# A nanobody against a zeta toxin domain protein

The target was a zeta toxin domain-containing protein from a Latescibacteria bacterium, possibly a single domain of the full protein.

Target sequence: MNRLILTVGLPLSGKTTWALEQGWPIVNPDSIRLALHGMPYKQVAEPFVWAIAKCMVRALFLAGHGVVILDATNVTKKRRDDWESDHWQREARVFRATKEECLQRAAAIGRDDLFSMIERMAEAWDFDGADDFPDGSAG

Starting nanobody (VHH): QVQLQESGGGLVQPGGSLRLSCAASGSSISDMVVGWYRQAPGKQRELVAAIDIKGNPGYADSVKGRFTISRDNAKNTVYLQMNSLKPEDTAVYYCTALRTESPSLYWGQGTQVTVSS

Backbone model:
Amino acid sequence: MNRLILTVGLPLSGKTTWALEQGWPIVNPDSIRLALHGMPYKQVAEPFVWAIAKCMVRALFLAGHGVVILDATNVTKKRRDDWESDHWQREARVFRATKEECLQRAAAIGRDDLFSMIERMAEAWDFDGADDFPDGSAG
Amino acid sequence: QVQLQESGGGLVQPGGSLRLSCAASGSSISDMVVGWYRQAPGKQRELVAAIDIKGNPGYADSVKGRFTISRDNAKNTVYLQMNSLKPEDTAVYYCTALRTESPSLYWGQGTQVTVSS
Repeated sequence: MNRLILTVGLPLSGKTTWALEQGWPIVNPDSIRLALHGMPYKQVAEPFVWAIAKCMVRALFLAGHGVVILDATNVTKKRRDDWESDHWQREARVFRATKEECLQRAAAIGRDDLFSMIERMAEAWDFDGADDFPDGSAG
Repeated sequence: QVQLQESGGGLVQPGGSLRLSCAASGSSISDMVVGWYRQAPGKQRELVAAIDIKGNPGYADSVKGRFTISRDNAKNTVYLQMNSLKPEDTAVYYCTALRTESPSLYWGQGTQVTVSS
């Protein structure tokens, strides 16, 4: 069965570091935004950014990979539900660094530009592993 | 196989309105992200509006507040309502649709919009 691992976590919670250590293909919306229009965010393009991410995930499974990582914050159930598919089984890898820890990390590396995003994502956080992944595929 | 056919273009005076349609045939558009691009002579293609499968829209700053994208899955059609048209909106408008499941990308043939006194 194809396994799609959704990282769940705030910016700077360790998601990308973990993903890079696994050796499995990584699909990352930030990389798609850079490739598509060269900016961190462009609202008109967002429907295509996420559709391209899904195309990449689908294509990687069709090419014979058994595991793909979707490296994104995925902090809302609405976003996670968008990834339901008959073509793969969703799993979650949860990074529980707190808002305060992620804000401290952002300050420490001079990324004050991330403060508002960390606060918005922490406020939006609704992850409940038992409710979202009742078969225990969250960790 | 999906084919996209644009319609609704034409000549209109500044301040006028047009509604573009992107009608799909061959299969349902309900699982596709649809966008409208435009290209004026000698200029690069520009994404002006897009709509995801849940109906959430996005707009370029140059058209925000004047253009509205919508989908009617029962009619297998996506619309671009263009109000308060300006001469700089003159372009060929193309719709494109991306299905993630197969995956596949489709383009229409384009429809000319000309805004001129």

The site was a largely helical surface running from target Q43 to L62, with D82 and H87 nearby. Residues were numbered sequentially along each chain, not by an antibody scheme. All structures and effects on binding were computed, and none was tested experimentally. Each mutant was made from, and compared with, the best design so far, called the incumbent. Mutations always refer to the binder.

## CDR3 beside target C55

The first mutation, P103->I, replaced a CDR3 proline that rested against target C55. The mutant was a better predicted binder and became the incumbent. Isoleucine kept C55 and reached target A59, probably because its branched side chain covered more of this nonpolar patch.

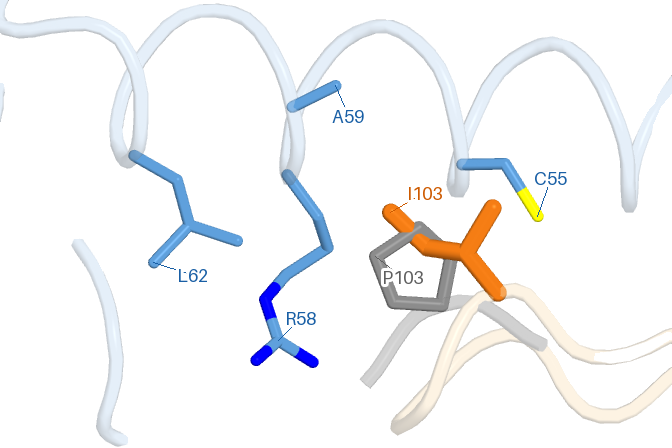
P103->I near target C55, R58, A59 and L62, with the old side chain gray, the new one orange and the target blue. In every panel, a dashed line is a polar contact in that particular model; a bond that most other predictions lack is treated as absent in the text.

I103->E then put a charge where isoleucine met target C55 and A59. It came out far behind in the prediction, so I103 stayed. Glutamate touched C55 but lost A59, and a carboxylate was probably costly to bury there, even with target R58 nearby.

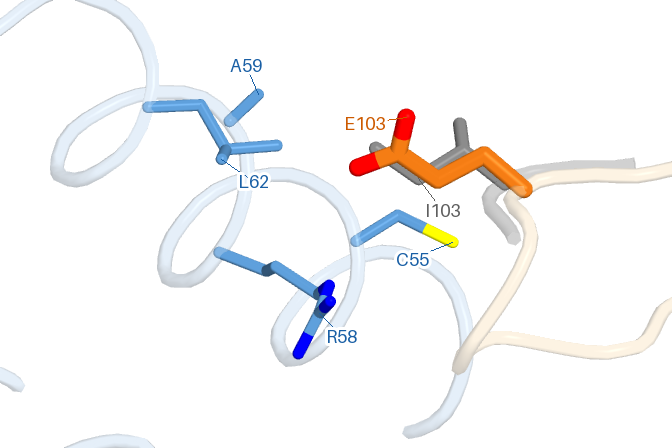
I103->E beside target C55, R58, A59 and L62.

## CDR2 and the ends of the site

K54->H and G58->A came together. Binder K54 had formed a salt bridge with target D82, while G58 only grazed target Q43 and V44. The pair was predicted to be beneficial, and both were carried forward. Histidine hydrogen-bonded to D82 and alanine lay against target Q43, V44 and P47, although binder P57 lost its backbone hydrogen bond to Q43. The added methyl group may have filled a gap, but neither mutation could be credited alone.

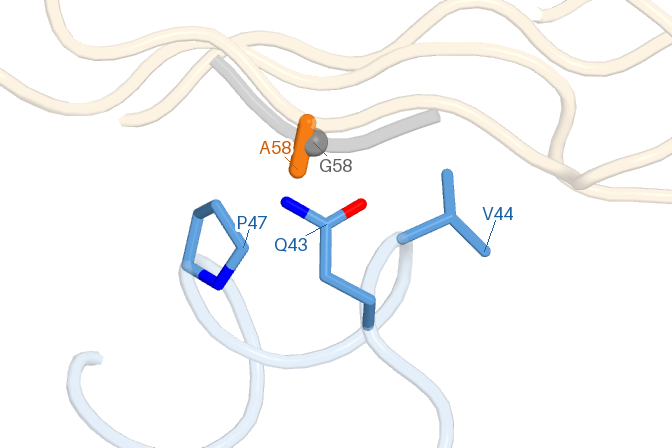
G58->A beside target Q43, V44 and P47.

## The periphery of CDR3 and CDR2

S102->R altered a CDR3 serine with no lasting target contact. This mutant scored far below the incumbent. Arginine found no partner either, and binder T100 lost touch with target C55. The larger, charged side chain may have disturbed the loop or been repelled by target K54 and R58.

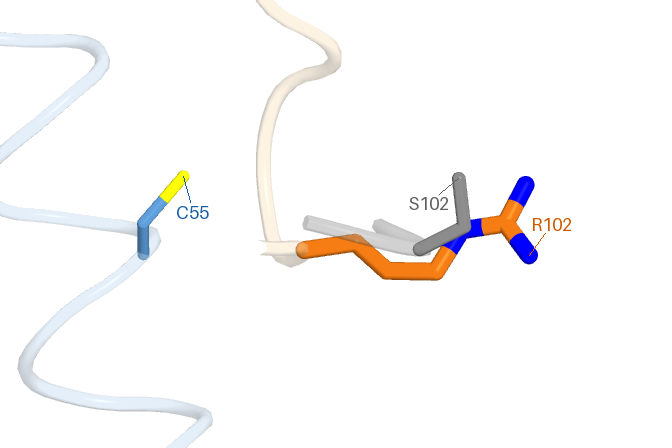
S102->R with target C55.

R99->D reversed the charge of another CDR3 residue without a steady target contact. The mutant came out ahead in the prediction and took over as incumbent. Aspartate merely brushed target C55, too little to explain the gain. A less positive loop may have suited the target's nearby basic residues.

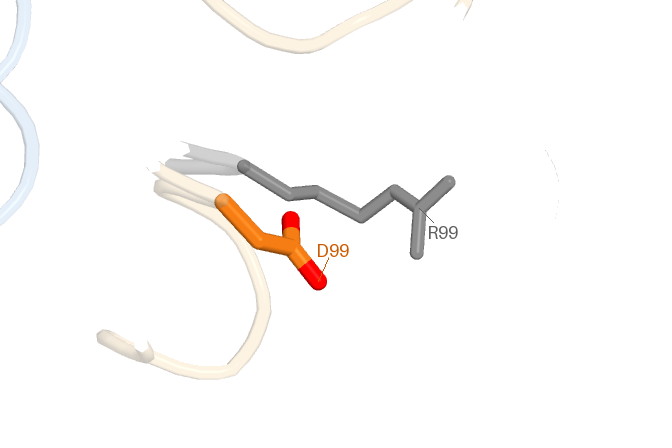
R99->D, with no target residue close enough to draw.

Y59->F removed the hydroxyl from a CDR2 tyrosine that by then only skimmed target Q43 and V44. The change was predicted to be neutral and was not kept. Phenylalanine made the same faint contacts, suggesting that the hydroxyl contributed little.

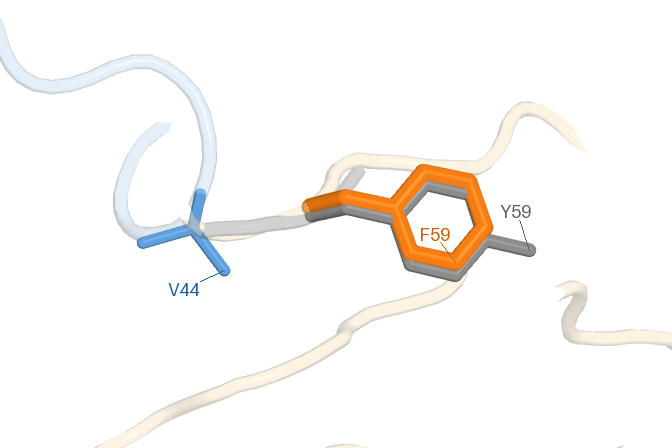
Y59->F near target V44.

T100->W enlarged a CDR3 residue that sat against target A51, K54 and C55. It scored about level with the incumbent, which retained T100. Tryptophan kept target K54 but exchanged A51 and C55 for R58, H87 and W88, while binder A58 touched target Q43. The gains and losses may have cancelled.

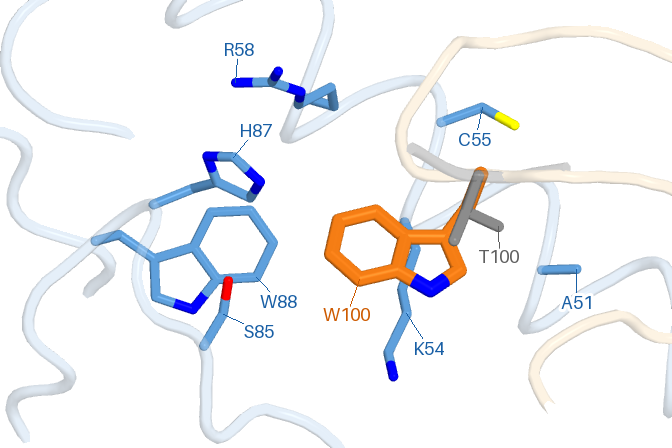
T100->W among target A51, K54, C55, R58, S85, H87 and W88.

## The surface around target F48

V33->N was paired with E101->Q. In CDR1, V33 had covered target P47, F48 and A51; in CDR3, E101 had made a backbone hydrogen bond to target R58 and a hydrogen bond to H87. The mutant was a far poorer predicted binder. Its complex could not be modelled reliably, so the new contacts were unknown. A polar amide on a nonpolar patch was a plausible cause, but so was the lost charge.

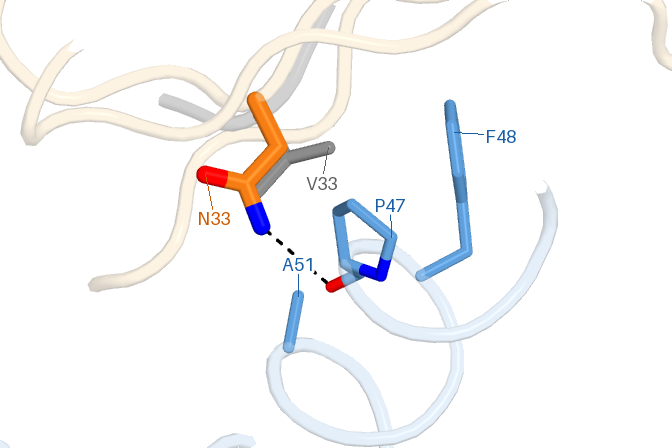
V33->N beside target P47, F48 and A51.

V33->F, made alone, offered a larger nonpolar side chain to the same target residues, P47, F48 and A51. It was predicted to be strongly deleterious. Phenylalanine kept those contacts, but binder L47 lost target A45 and F48, and binder A50 also lost F48. The ring probably wedged its neighbors away from the target.

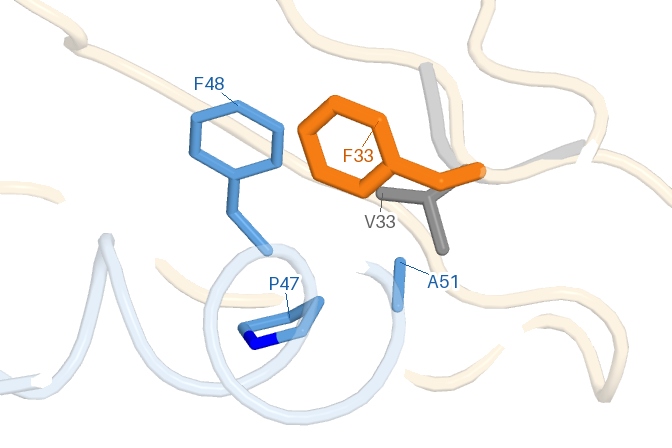
V33->F beside target P47, F48 and A51.

L98->K changed a CDR3 leucine nestled among target F48, A51, I52 and C55. The prediction placed the mutant far behind. Lysine retained only F48, binder T100 lost target K54 and C55, and E101 lost its backbone bond to target R58. A charge in this hydrophobic hollow probably displaced the adjoining loop.

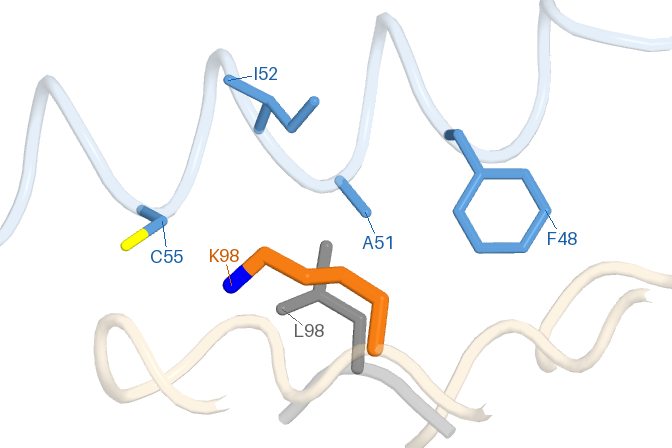
L98->K among target F48, A51, I52 and C55.

## The flank of CDR3 and the face of CDR2

S104->A removed a hydroxyl from a residue with no persistent target contact. Predicted binding was essentially unchanged, and serine stayed. Alanine likewise remained clear of the target, which probably explained the indifference, although binder A58 gained contact with target Q43.

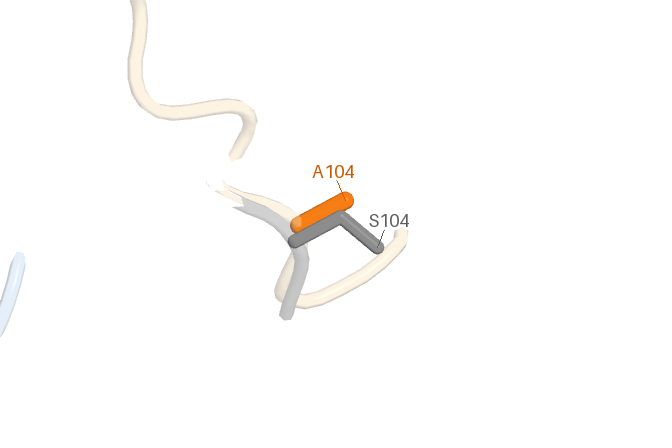
S104->A, with no target residue close enough to draw.

A50->N and D52->E lengthened two CDR2 side chains. A50 had lain against target P47 and F48, and D52 had just grazed P47. The double mutant scored far below the incumbent. No dependable binding geometry emerged. Asparagine may have been too large and polar for alanine's place, though its effect could not be separated from glutamate's.

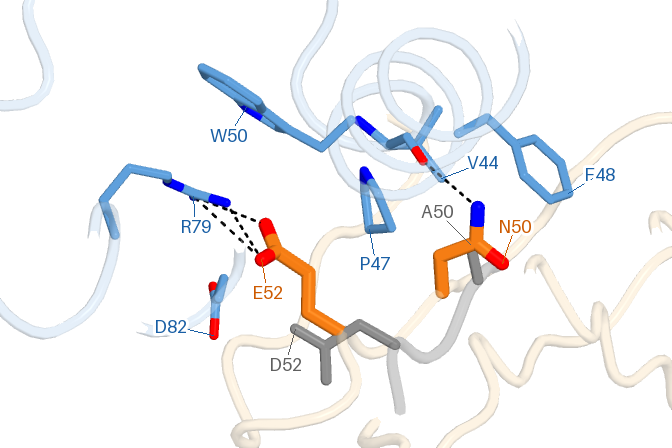
A50->N and D52->E near target V44, P47, F48, W50, R79 and D82.

## Along the target helix and its edges

L98->W put the largest side chain where leucine met target F48, A51, I52 and C55. The result was a much poorer predicted binder. Tryptophan preserved those contacts and binder Y37 reached target F48, but E101 lost its backbone bond to target R58. The bulk probably shifted CDR3, showing that extra contact need not mean a better fit.

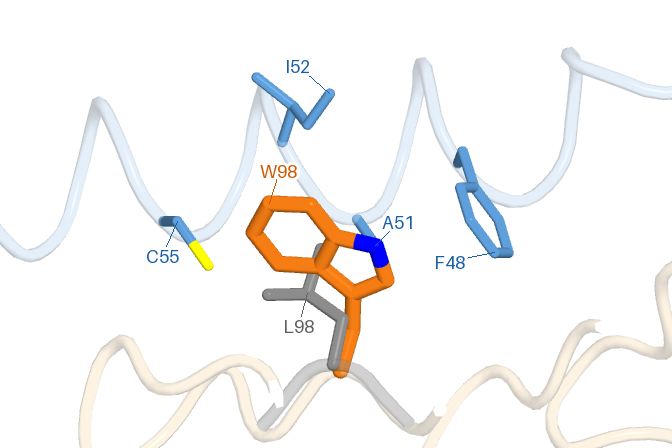
L98->W among target F48, A51, I52 and C55.

A58->N was combined with I103->P, a return to the starting proline. Binder A58 had touched target V44 and P47, while I103 by then spanned target C55, R58 and A59. This mutant came out behind in the prediction. Asparagine kept alanine's contacts and binder D52 settled against target P47, but proline held only C55. The earlier comparison at position 103 pointed to proline as a likely cause, without clearing asparagine.

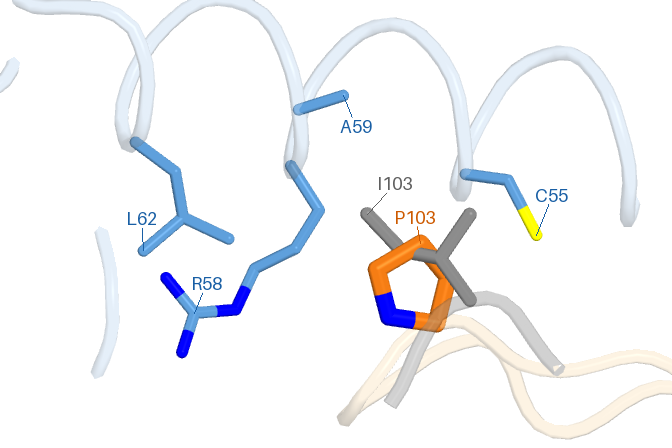
I103->P beside target C55, R58, A59 and L62.

Y59->N removed the aromatic ring that lightly touched target Q43 and V44. The mutant scored on a par with the incumbent and was not adopted. Asparagine brushed only V44, and binder A58 picked up Q43. Together with the phenylalanine mutant, this suggested that position 59 asked little of its side chain.

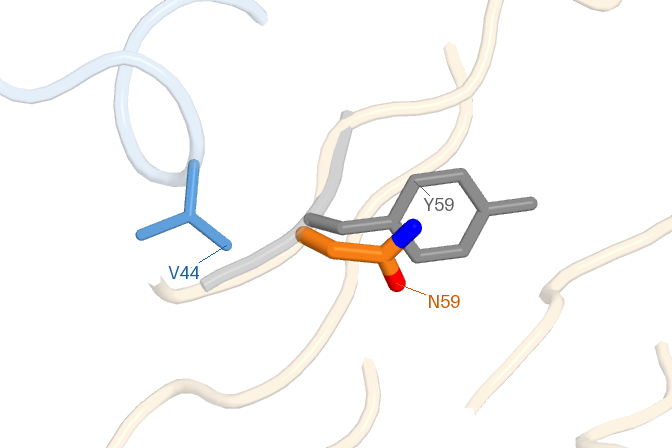
Y59->N near target V44.

L98->F tried a smaller aromatic in place of the leucine contacting target F48, A51, I52 and C55. The predicted effect was severely deleterious. Phenylalanine missed I52, and binder V33, L47 and T96 lost target A51, A45 and F48, respectively. A salt bridge from E101 to target R58 and a contact from binder A58 to target Q43 did not compensate. Since lysine and both aromatics fared badly, the hollow appeared to require leucine's shape as well as its hydrophobicity.

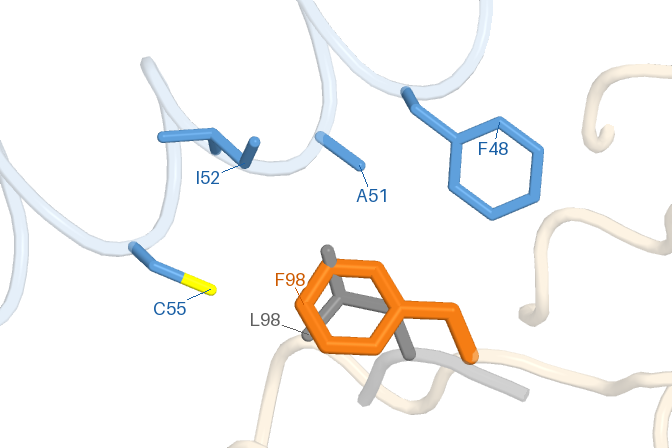
L98->F among target F48, A51, I52 and C55.

T100->A and I103->L altered CDR3 together. Threonine had contacted target A51, K54 and C55, and isoleucine target C55, R58 and A59. The mutant fell far behind in the prediction. Alanine only skimmed threonine's former partners and R58, while leucine kept just C55, although E101 gained a salt bridge to R58. Thinner coverage of the helix was the likely reason, with each mutation's share unknown.

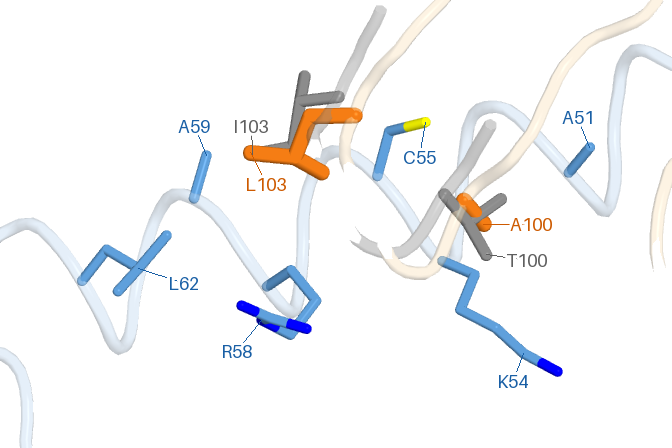
T100->A and I103->L along target A51, K54, C55, R58, A59 and L62.

V34->Y in CDR1 and D52->I in CDR2 replaced residues in marginal contact with target F48 and P47, respectively. The pair scored far below the incumbent. Tyrosine still only grazed F48, and isoleucine made no steady contact. Binder A58 gained target Q43, but the hydrogen bonds from H54 to target D82 and from E101 to target R58 disappeared. Either mutation may have disturbed the loops indirectly.

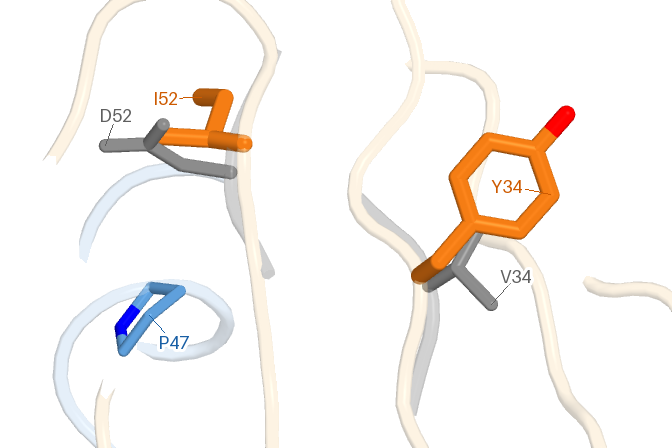
V34->Y and D52->I with target P47.

## The whole interface

The best design carried P103->I, K54->H, G58->A and R99->D. It was a far better predicted binder than the starting nanobody, and its interface was modelled with confidence.

Final sequence: QVQLQESGGGLVQPGGSLRLSCAASGSSISDMVVGWYRQAPGKQRELVAAIDIHGNPAYADSVKGRFTISRDNAKNTVYLQMNSLKPEDTAVYYCTALDTESISLYWGQGTQVTVSS

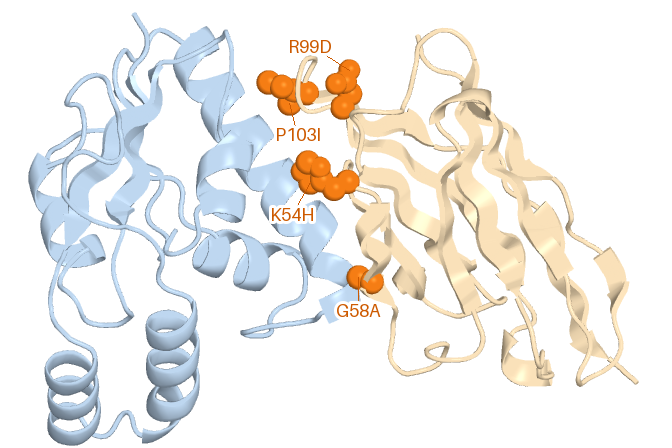
The final complex, with the target pale blue, the binder pale orange and side chains that differ from the start as orange spheres.

The predictions favored closely fitted, mostly nonpolar side chains over target V44 to A59. Binder V33, L47, A50 and T96 surrounded target F48, leucine at 98 filled the adjoining hollow, and isoleucine at 103 covered target C55, R58 and A59. Binder A58 lay against target V44 and P47, and position 100 accepted threonine or tryptophan.

Polar contacts bordered this core, from binder H54 to target D82 and from E101 to target R58 and H87, though neither position was varied alone. Aspartate was favored over arginine at binder 99, while 59 and 104 tolerated the substitutions tried. The predictions argued against aromatic bulk at binder 33 or 98, lysine at 98, arginine at 102, and glutamate or proline at 103.